The target is the ribonuclease P protein component from Candidatus Schneideria nysicola.

Target sequence: MKKFKFAKKLRLLNSKHFSFVLQKYKKFYTQEIMILWRLNMLEYPRIGFLISKKIIKKSHERNRIKRLIREHFRINYLTLPNIDFIIIVKKNIVDLNNHTIKEQLEIIWRRCRQYHILSLD

Starting minibinder sequence: SFEEKMKALKKQLDAQEKELKALAKLVKSKESRNDAEMALGAAYSAIDEIEDSGPTEPSVALVGVLATFVGKLIPELIAQIQQEEAEAQ

The predicted pose of the binder on its target:
């Protein structure tokens, strides 16, 4: 299958997907990022975003943050458990460089791996 | 109705945002209130998605889910902020 179709299945795309997580989730946060997550019944993880225009008004900044986080997820997803993630950000994330944002993402991925291992036993 | 539920949800969020802002003036630590502000932002973003989609069956279901999310998580975070401030003596 083509690369872009594989990437699309890794996304939370509609209200039904967001409802799935929001009905029953765990939460975790770093300084500028909060995630809500829920184990799914698929063979792969999925990522979605709830980034309000009220919090980050400029669309190019919202798109920069989404693009950065999606790319980092795409590189790392094979090591993640089968969970649906909703990414939520604090408005000052726009002031952070890409390196600092990636450091927070590494903390998040590590936390999800640890939580899944502990939940198995 | 869908429209009435959306109006009620927005009114609830406005009230919680005002409460959080009032608490923010009293809180010495910004970290504790940050989670509540992010949760409010997530709720506003989900409302944007619902309004863009219109009253489809999944969007109507999401309104109900958001009402529960807002009614549970945001007050819990606000209460945590208030408790942390009381203990910070």

All structures and changes in binding described here are computed, and none has been measured.

The first variant is Glu17→Asp, in the binder's first helix, where the glutamate forms a salt bridge with target Lys54. It underperforms the starting design in silico. No reliable pose emerges, but aspartate is a methylene shorter and may struggle to reach the lysine.

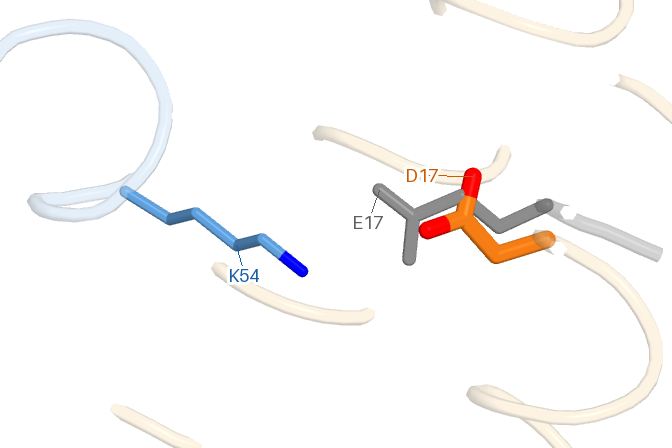
Glu17→Asp beside target Lys54, with the old side chain gray, the new one orange and target residues blue. In every panel, a dashed line is a polar contact in that particular model; the text goes by what most predictions agree on, which may be fewer bonds.

Next come Ser45→Asn, Val65→Glu and Leu77→Glu together. Ser45, in helix 2, lies against target Leu50, Ile51 and Ser52 and hydrogen-bonds to the Ile51 backbone. In helix 3, Val65 touches target Ser19, Leu22 and Gln23, while Leu77 has no consistent partner. The calculation disfavors the combination and leaves its placement uncertain. Crowding at 45 or a charge beside target Leu22 could be responsible.

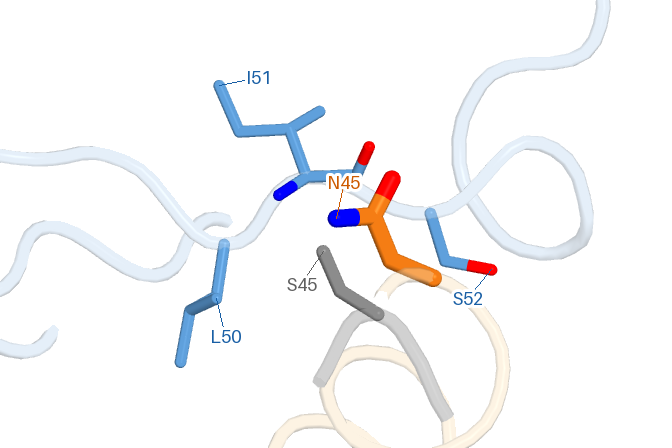
Ser45→Asn with target Leu50, Ile51 and Ser52.

Met38→Ile alters a helix 2 residue nestled against target Met34, Ile88, Val89 and Lys90. The mutation is predicted to be deleterious. Without a dependable model, I can only suggest that a shorter, stiffer side chain fills this space less well.

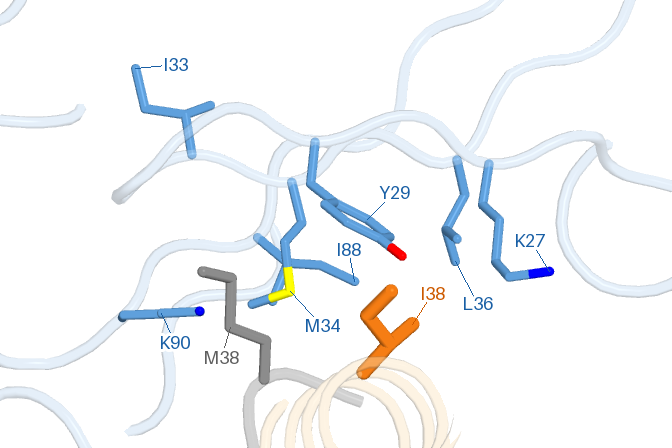
Met38→Ile among target residues including Met34, Leu36, Ile88 and Lys90.

Ala42→Glu replaces a helix 2 methyl group resting on target Leu50 and Ile88. This is predicted to diminish binding sharply. The complex cannot be modelled with confidence, but forcing a larger, charged group against two hydrophobic residues is probably costly.

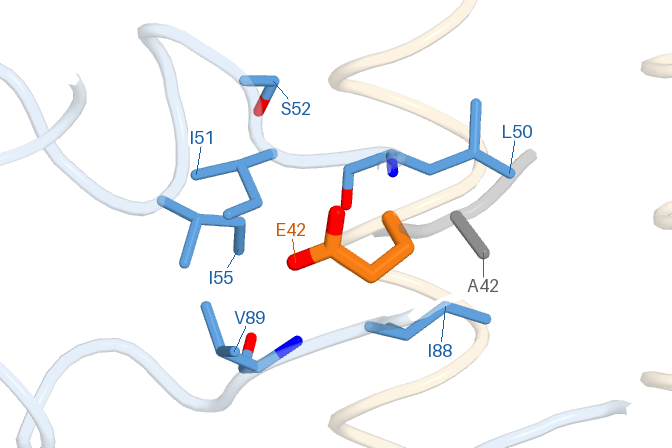
Ala42→Glu facing the target surface around Leu50 and Ile88.

Asp52→Glu lengthens a helix 2 side chain that has no stable contact with the target at this stage. It is expected to hurt. There is no trustworthy pose, and the contacts offer no explanation.

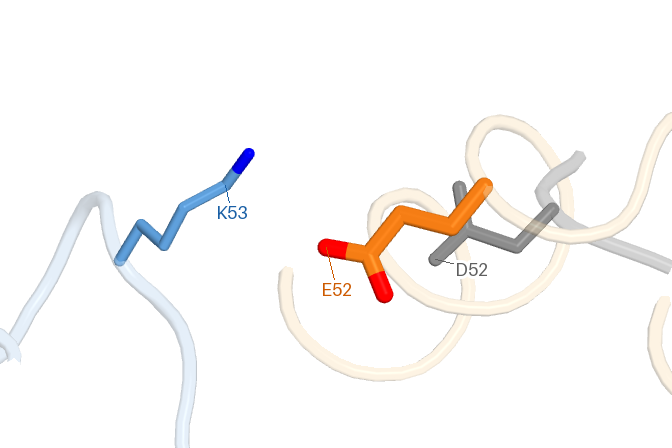
Asp52→Glu near target Lys53.

Leu77→Ile changes the branching of a helix 3 residue that also lacks a regular partner. The variant underperforms in silico, again without a well-defined complex. Isoleucine's lower helix propensity might matter, though that is a guess.

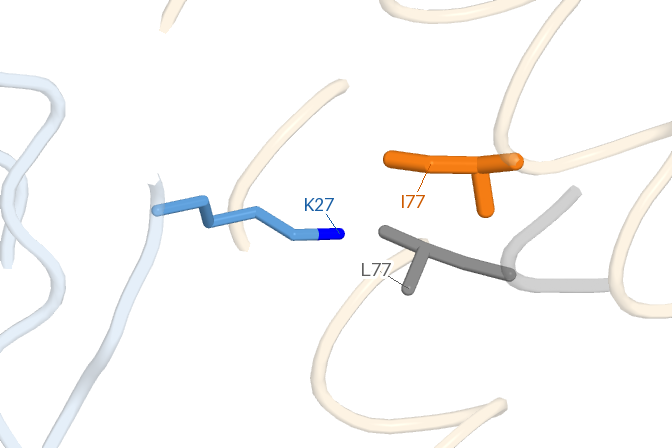
Leu77→Ile near target Lys27.

Another variant combines Lys7→Ala, Asn34→Asp and Ala61→Ser. Lys7 in helix 1 makes no lasting target contact, Asn34 in helix 2 leans on target Lys90, and Ala61 in helix 3 grazes target Ser19. The set is predicted to boost binding greatly and becomes the running best.

The binder shifts on the target. Asp34 now forms a salt bridge with target Lys90 and touches Tyr29, Ser61 makes a backbone hydrogen bond with target Ser15, and Ala7 stays uninvolved. Binder Glu31 and Asp35 also pair with target Lys27, although binder Lys30 ends up near the like-charged Lys90. Better charge pairing with this lysine-rich surface is a plausible reason, but no mutation is isolated.

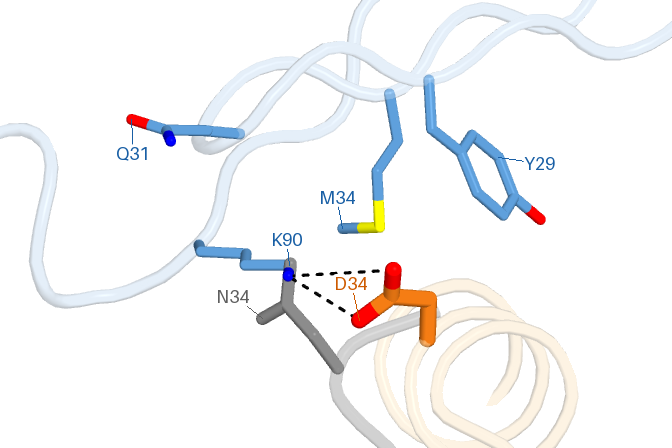
Asn34→Asp with target Tyr29, Gln31, Met34 and Lys90.

On that background, Pro58→Glu replaces a proline near the start of helix 3 that has no steady hold on the target. The calculation favors it, so it joins the previous three mutations in the running best.

Glu58 sits against target Asn14 and hydrogen-bonds to both the side chain and backbone of Ser15. A carboxylate can accept these bonds where a proline ring cannot, which likely explains the gain. Elsewhere, binder Tyr44 gives up its hydrogen bond to target Lys54 but gains a backbone bond with Ser52 and contact with Ile55, while binder Glu31 loses its salt bridge.

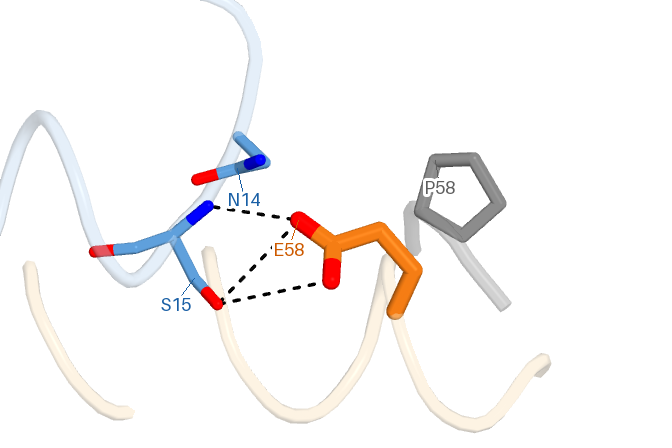
Pro58→Glu at target Asn14 and Ser15, with the old binder laid onto the new pose.

Asp35→Thr, Met38→Thr and Ser61→Lys are tried together. In the running best, Asp35 forms a salt bridge with target Lys27 and a hydrogen bond with Tyr29, Met38 covers target Met34, Leu36 and Ile88, and Ser61 bonds to target Ser15. The result is predicted to be neutral, and the variant is not kept.

Thr35 disengages and Lys61 only brushes Ser15, while Thr38 touches Leu36 and takes over the hydrogen bond to Tyr29. That bond may offset the losses. Isoleucine, which underperformed at 38 in the starting design, has no hydroxyl to offer.

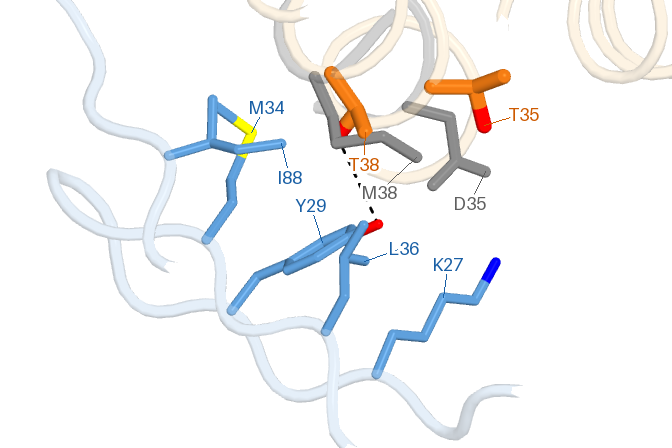
Met38→Thr and Asp35→Thr with target Lys27, Tyr29, Met34, Leu36 and Ile88.

Asp34→Asn, Glu58→Pro and Ser61→Ala restore the starting residues at the salt bridge to target Lys90 and the hydrogen bonds to target Ser15. This variant is strongly disfavored by the calculation.

The pose moves. Asn34 keeps a hydrogen bond to Lys90 without the charge pairing, Pro58 loses contact, and Ala61 merely rests on Ser15. Lys7→Ala is still present, so it seems insufficient to account for the earlier gain.

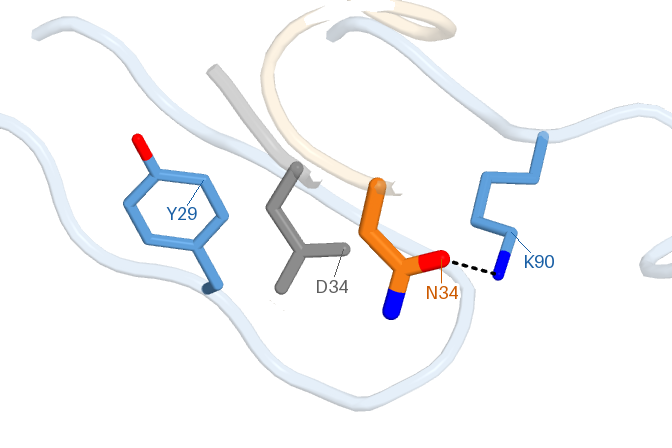
Asp34→Asn with target Tyr29 and Lys90.

Gly41→Pro changes a residue in the middle of helix 2 that only skims target Ile88. It is expected to hurt. Pro41 reaches target Ile55 and makes a backbone hydrogen bond with Ser52, but binder Tyr44 loses its own bond to Ser52, and binder Met38 comes off target Leu36. Proline probably distorts the helix that carries much of the interface.

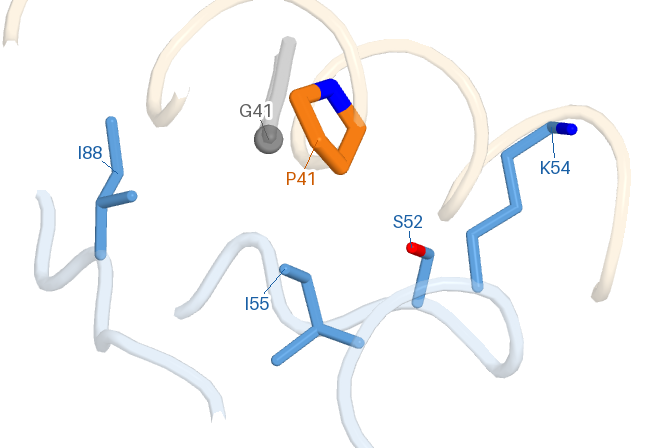
Gly41→Pro with target Ser52, Lys54, Ile55 and Ile88.

Glu37→Ile, Asp48→Thr and Asp52→Tyr all fall in helix 2. Glu37 lies along target Lys90, Asp48 hydrogen-bonds to target Ser52 and the Lys53 backbone, and Asp52 now has a salt bridge with Lys53. Together they are predicted to be highly deleterious.

Ile37 and Tyr52 find no regular partners, and Thr48 holds Lys53 but loses Ser52. Removing three negative charges opposite a basic surface is a likely cause, though their shares cannot be separated.

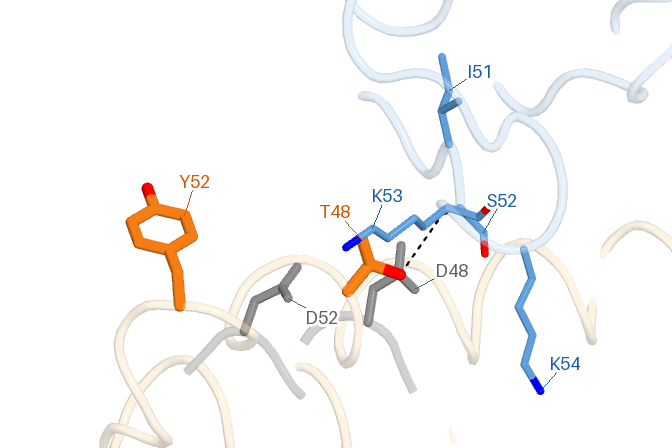
Asp48→Thr and Asp52→Tyr beside target Ile51, Ser52, Lys53 and Lys54.

The next set is Glu37→Leu, Ser61→Ala and Leu62→Met. Glu37 touches target Lys90, Ser61 bonds to target Ser15, and Leu62 in helix 3 sits on Ser15 and Phe18. The variant performs about as well as the running best in silico and is not adopted.

Leu37 finds target Met34, Met62 keeps leucine's partners and adds Asn14, and Ala61 hardly meets Ser15. Ser61 has now been replaced twice without a net penalty, which suggests its hydrogen bond is dispensable, unless the accompanying mutations compensate.

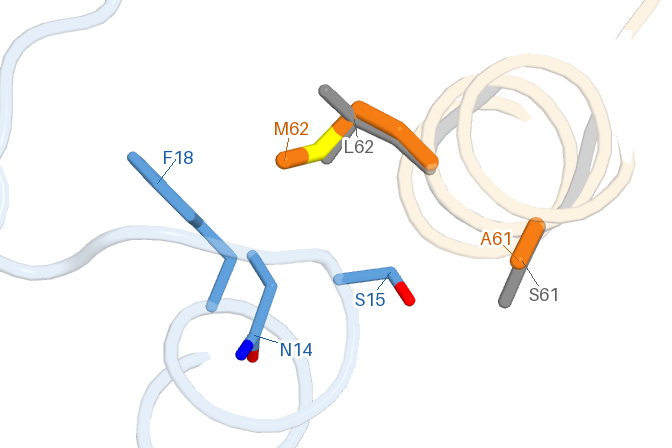
Leu62→Met and Ser61→Ala with target Asn14, Ser15 and Phe18.

Ser45→Ile, Glu51→Pro and Phe69→Leu come as a group. Ser45 touches target Leu50 and bonds to the Ile51 backbone, Glu51 in helix 2 forms salt bridges with target Lys53 and Lys54, and Phe69 in helix 3 lies on target Leu22, Tyr25 and Leu36. A large drop in binding is predicted.

Ile45 touches more of the target but cannot make serine's hydrogen bond. Pro51 loses the salt bridges and may disturb the helix, and the smaller Leu69 no longer reaches Leu36. Any of these could contribute.

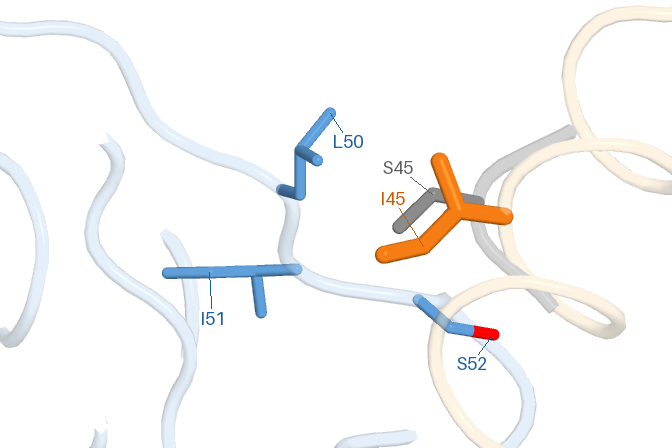
Ser45→Ile against target Leu50, Ile51 and Ser52.

Met38→Val, Glu51→Gln and Glu58→Asn alter the binder's contacts with the target's Met34/Leu36/Ile88 patch, its Lys53/Lys54 pair and its Asn14/Ser15 site, respectively. This variant underperforms by a wide margin in silico.

Val38 touches Tyr29 and Met34 but leaves Leu36 and Ile88. Gln51 makes no lasting contact, and Asn58 just grazes target Leu13 and Asn14. Glutamine is comfortable in a helix, so its disengagement hints that charge is what holds residue 51 to the lysines, though the other mutations may explain much of the drop.

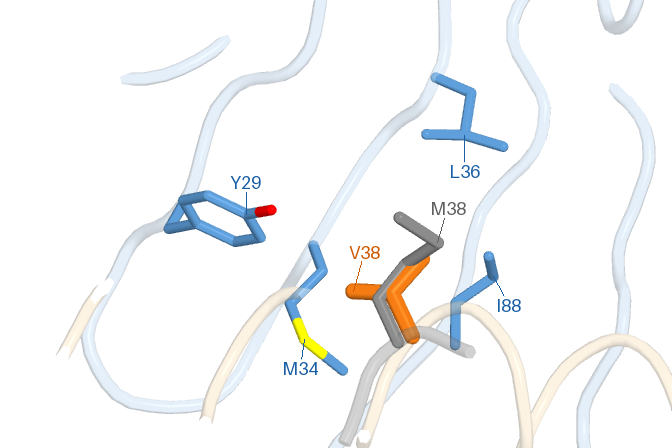
Met38→Val with target Tyr29, Met34, Leu36 and Ile88.

Asp48→Gln changes the residue that lies on target Ser52 and Lys53 and hydrogen-bonds to both. It is predicted to make little difference and is not carried forward. Gln48 keeps the packing and the bond to the Lys53 backbone, while the bond to Ser52 and binder Asp52's salt bridge disappear. A negative charge at 48 therefore seems optional.

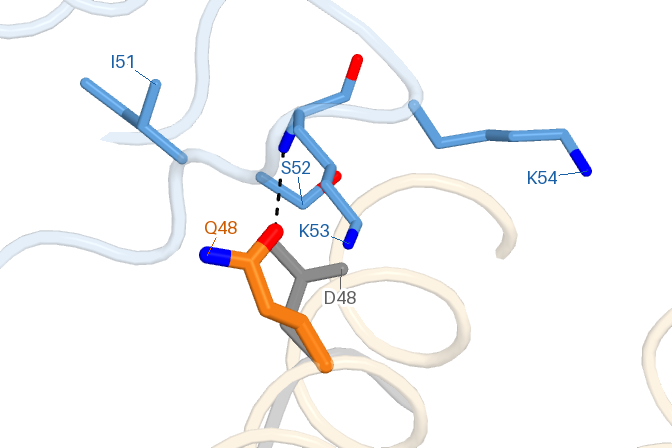
Asp48→Gln with target Ile51, Ser52, Lys53 and Lys54.

The best design overall carries Lys7→Ala, Asn34→Asp, Pro58→Glu and Ala61→Ser. It far outperforms the starting design in silico, and its interface is modelled with confidence.

Final sequence: SFEEKMAALKKQLDAQEKELKALAKLVKSKESRDDAEMALGAAYSAIDEIEDSGPTEESVSLVGVLATFVGKLIPELIAQIQQEEAEAQ

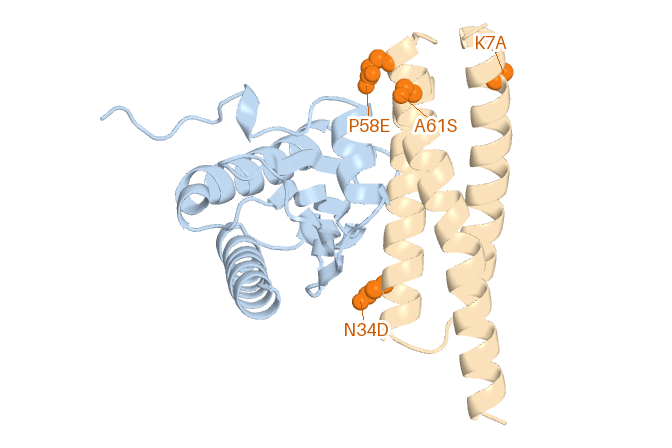
The final complex, with the target pale blue, the binder pale orange and the side chains that differ from the start as orange spheres.

For this target, the predictions favor a binder whose second and third helices place acidic side chains around a hydrophobic center. Glu58, which caps target Ser15 with hydrogen bonds, has the clearest support because it was introduced alone. Asp34 opposite target Lys90 and Glu51 opposite Lys53 and Lys54 also look valuable, though they were changed only in combinations.

In the center, the predictions favor keeping Met38 on target Met34, Leu36 and Ile88, and a small, uncharged residue at 42. On evidence from combinations only, they also favor a small hydrogen-bond donor at 45 for the target Ile51 backbone, and Phe69 over target Leu22, Tyr25 and Leu36. Positions 35, 37, 48, 61 and 62 appear to tolerate some substitutions.

The calculations argue against a bulky charge at 42, proline within helix 2, isoleucine or valine at 38, and removing several acidic residues at once.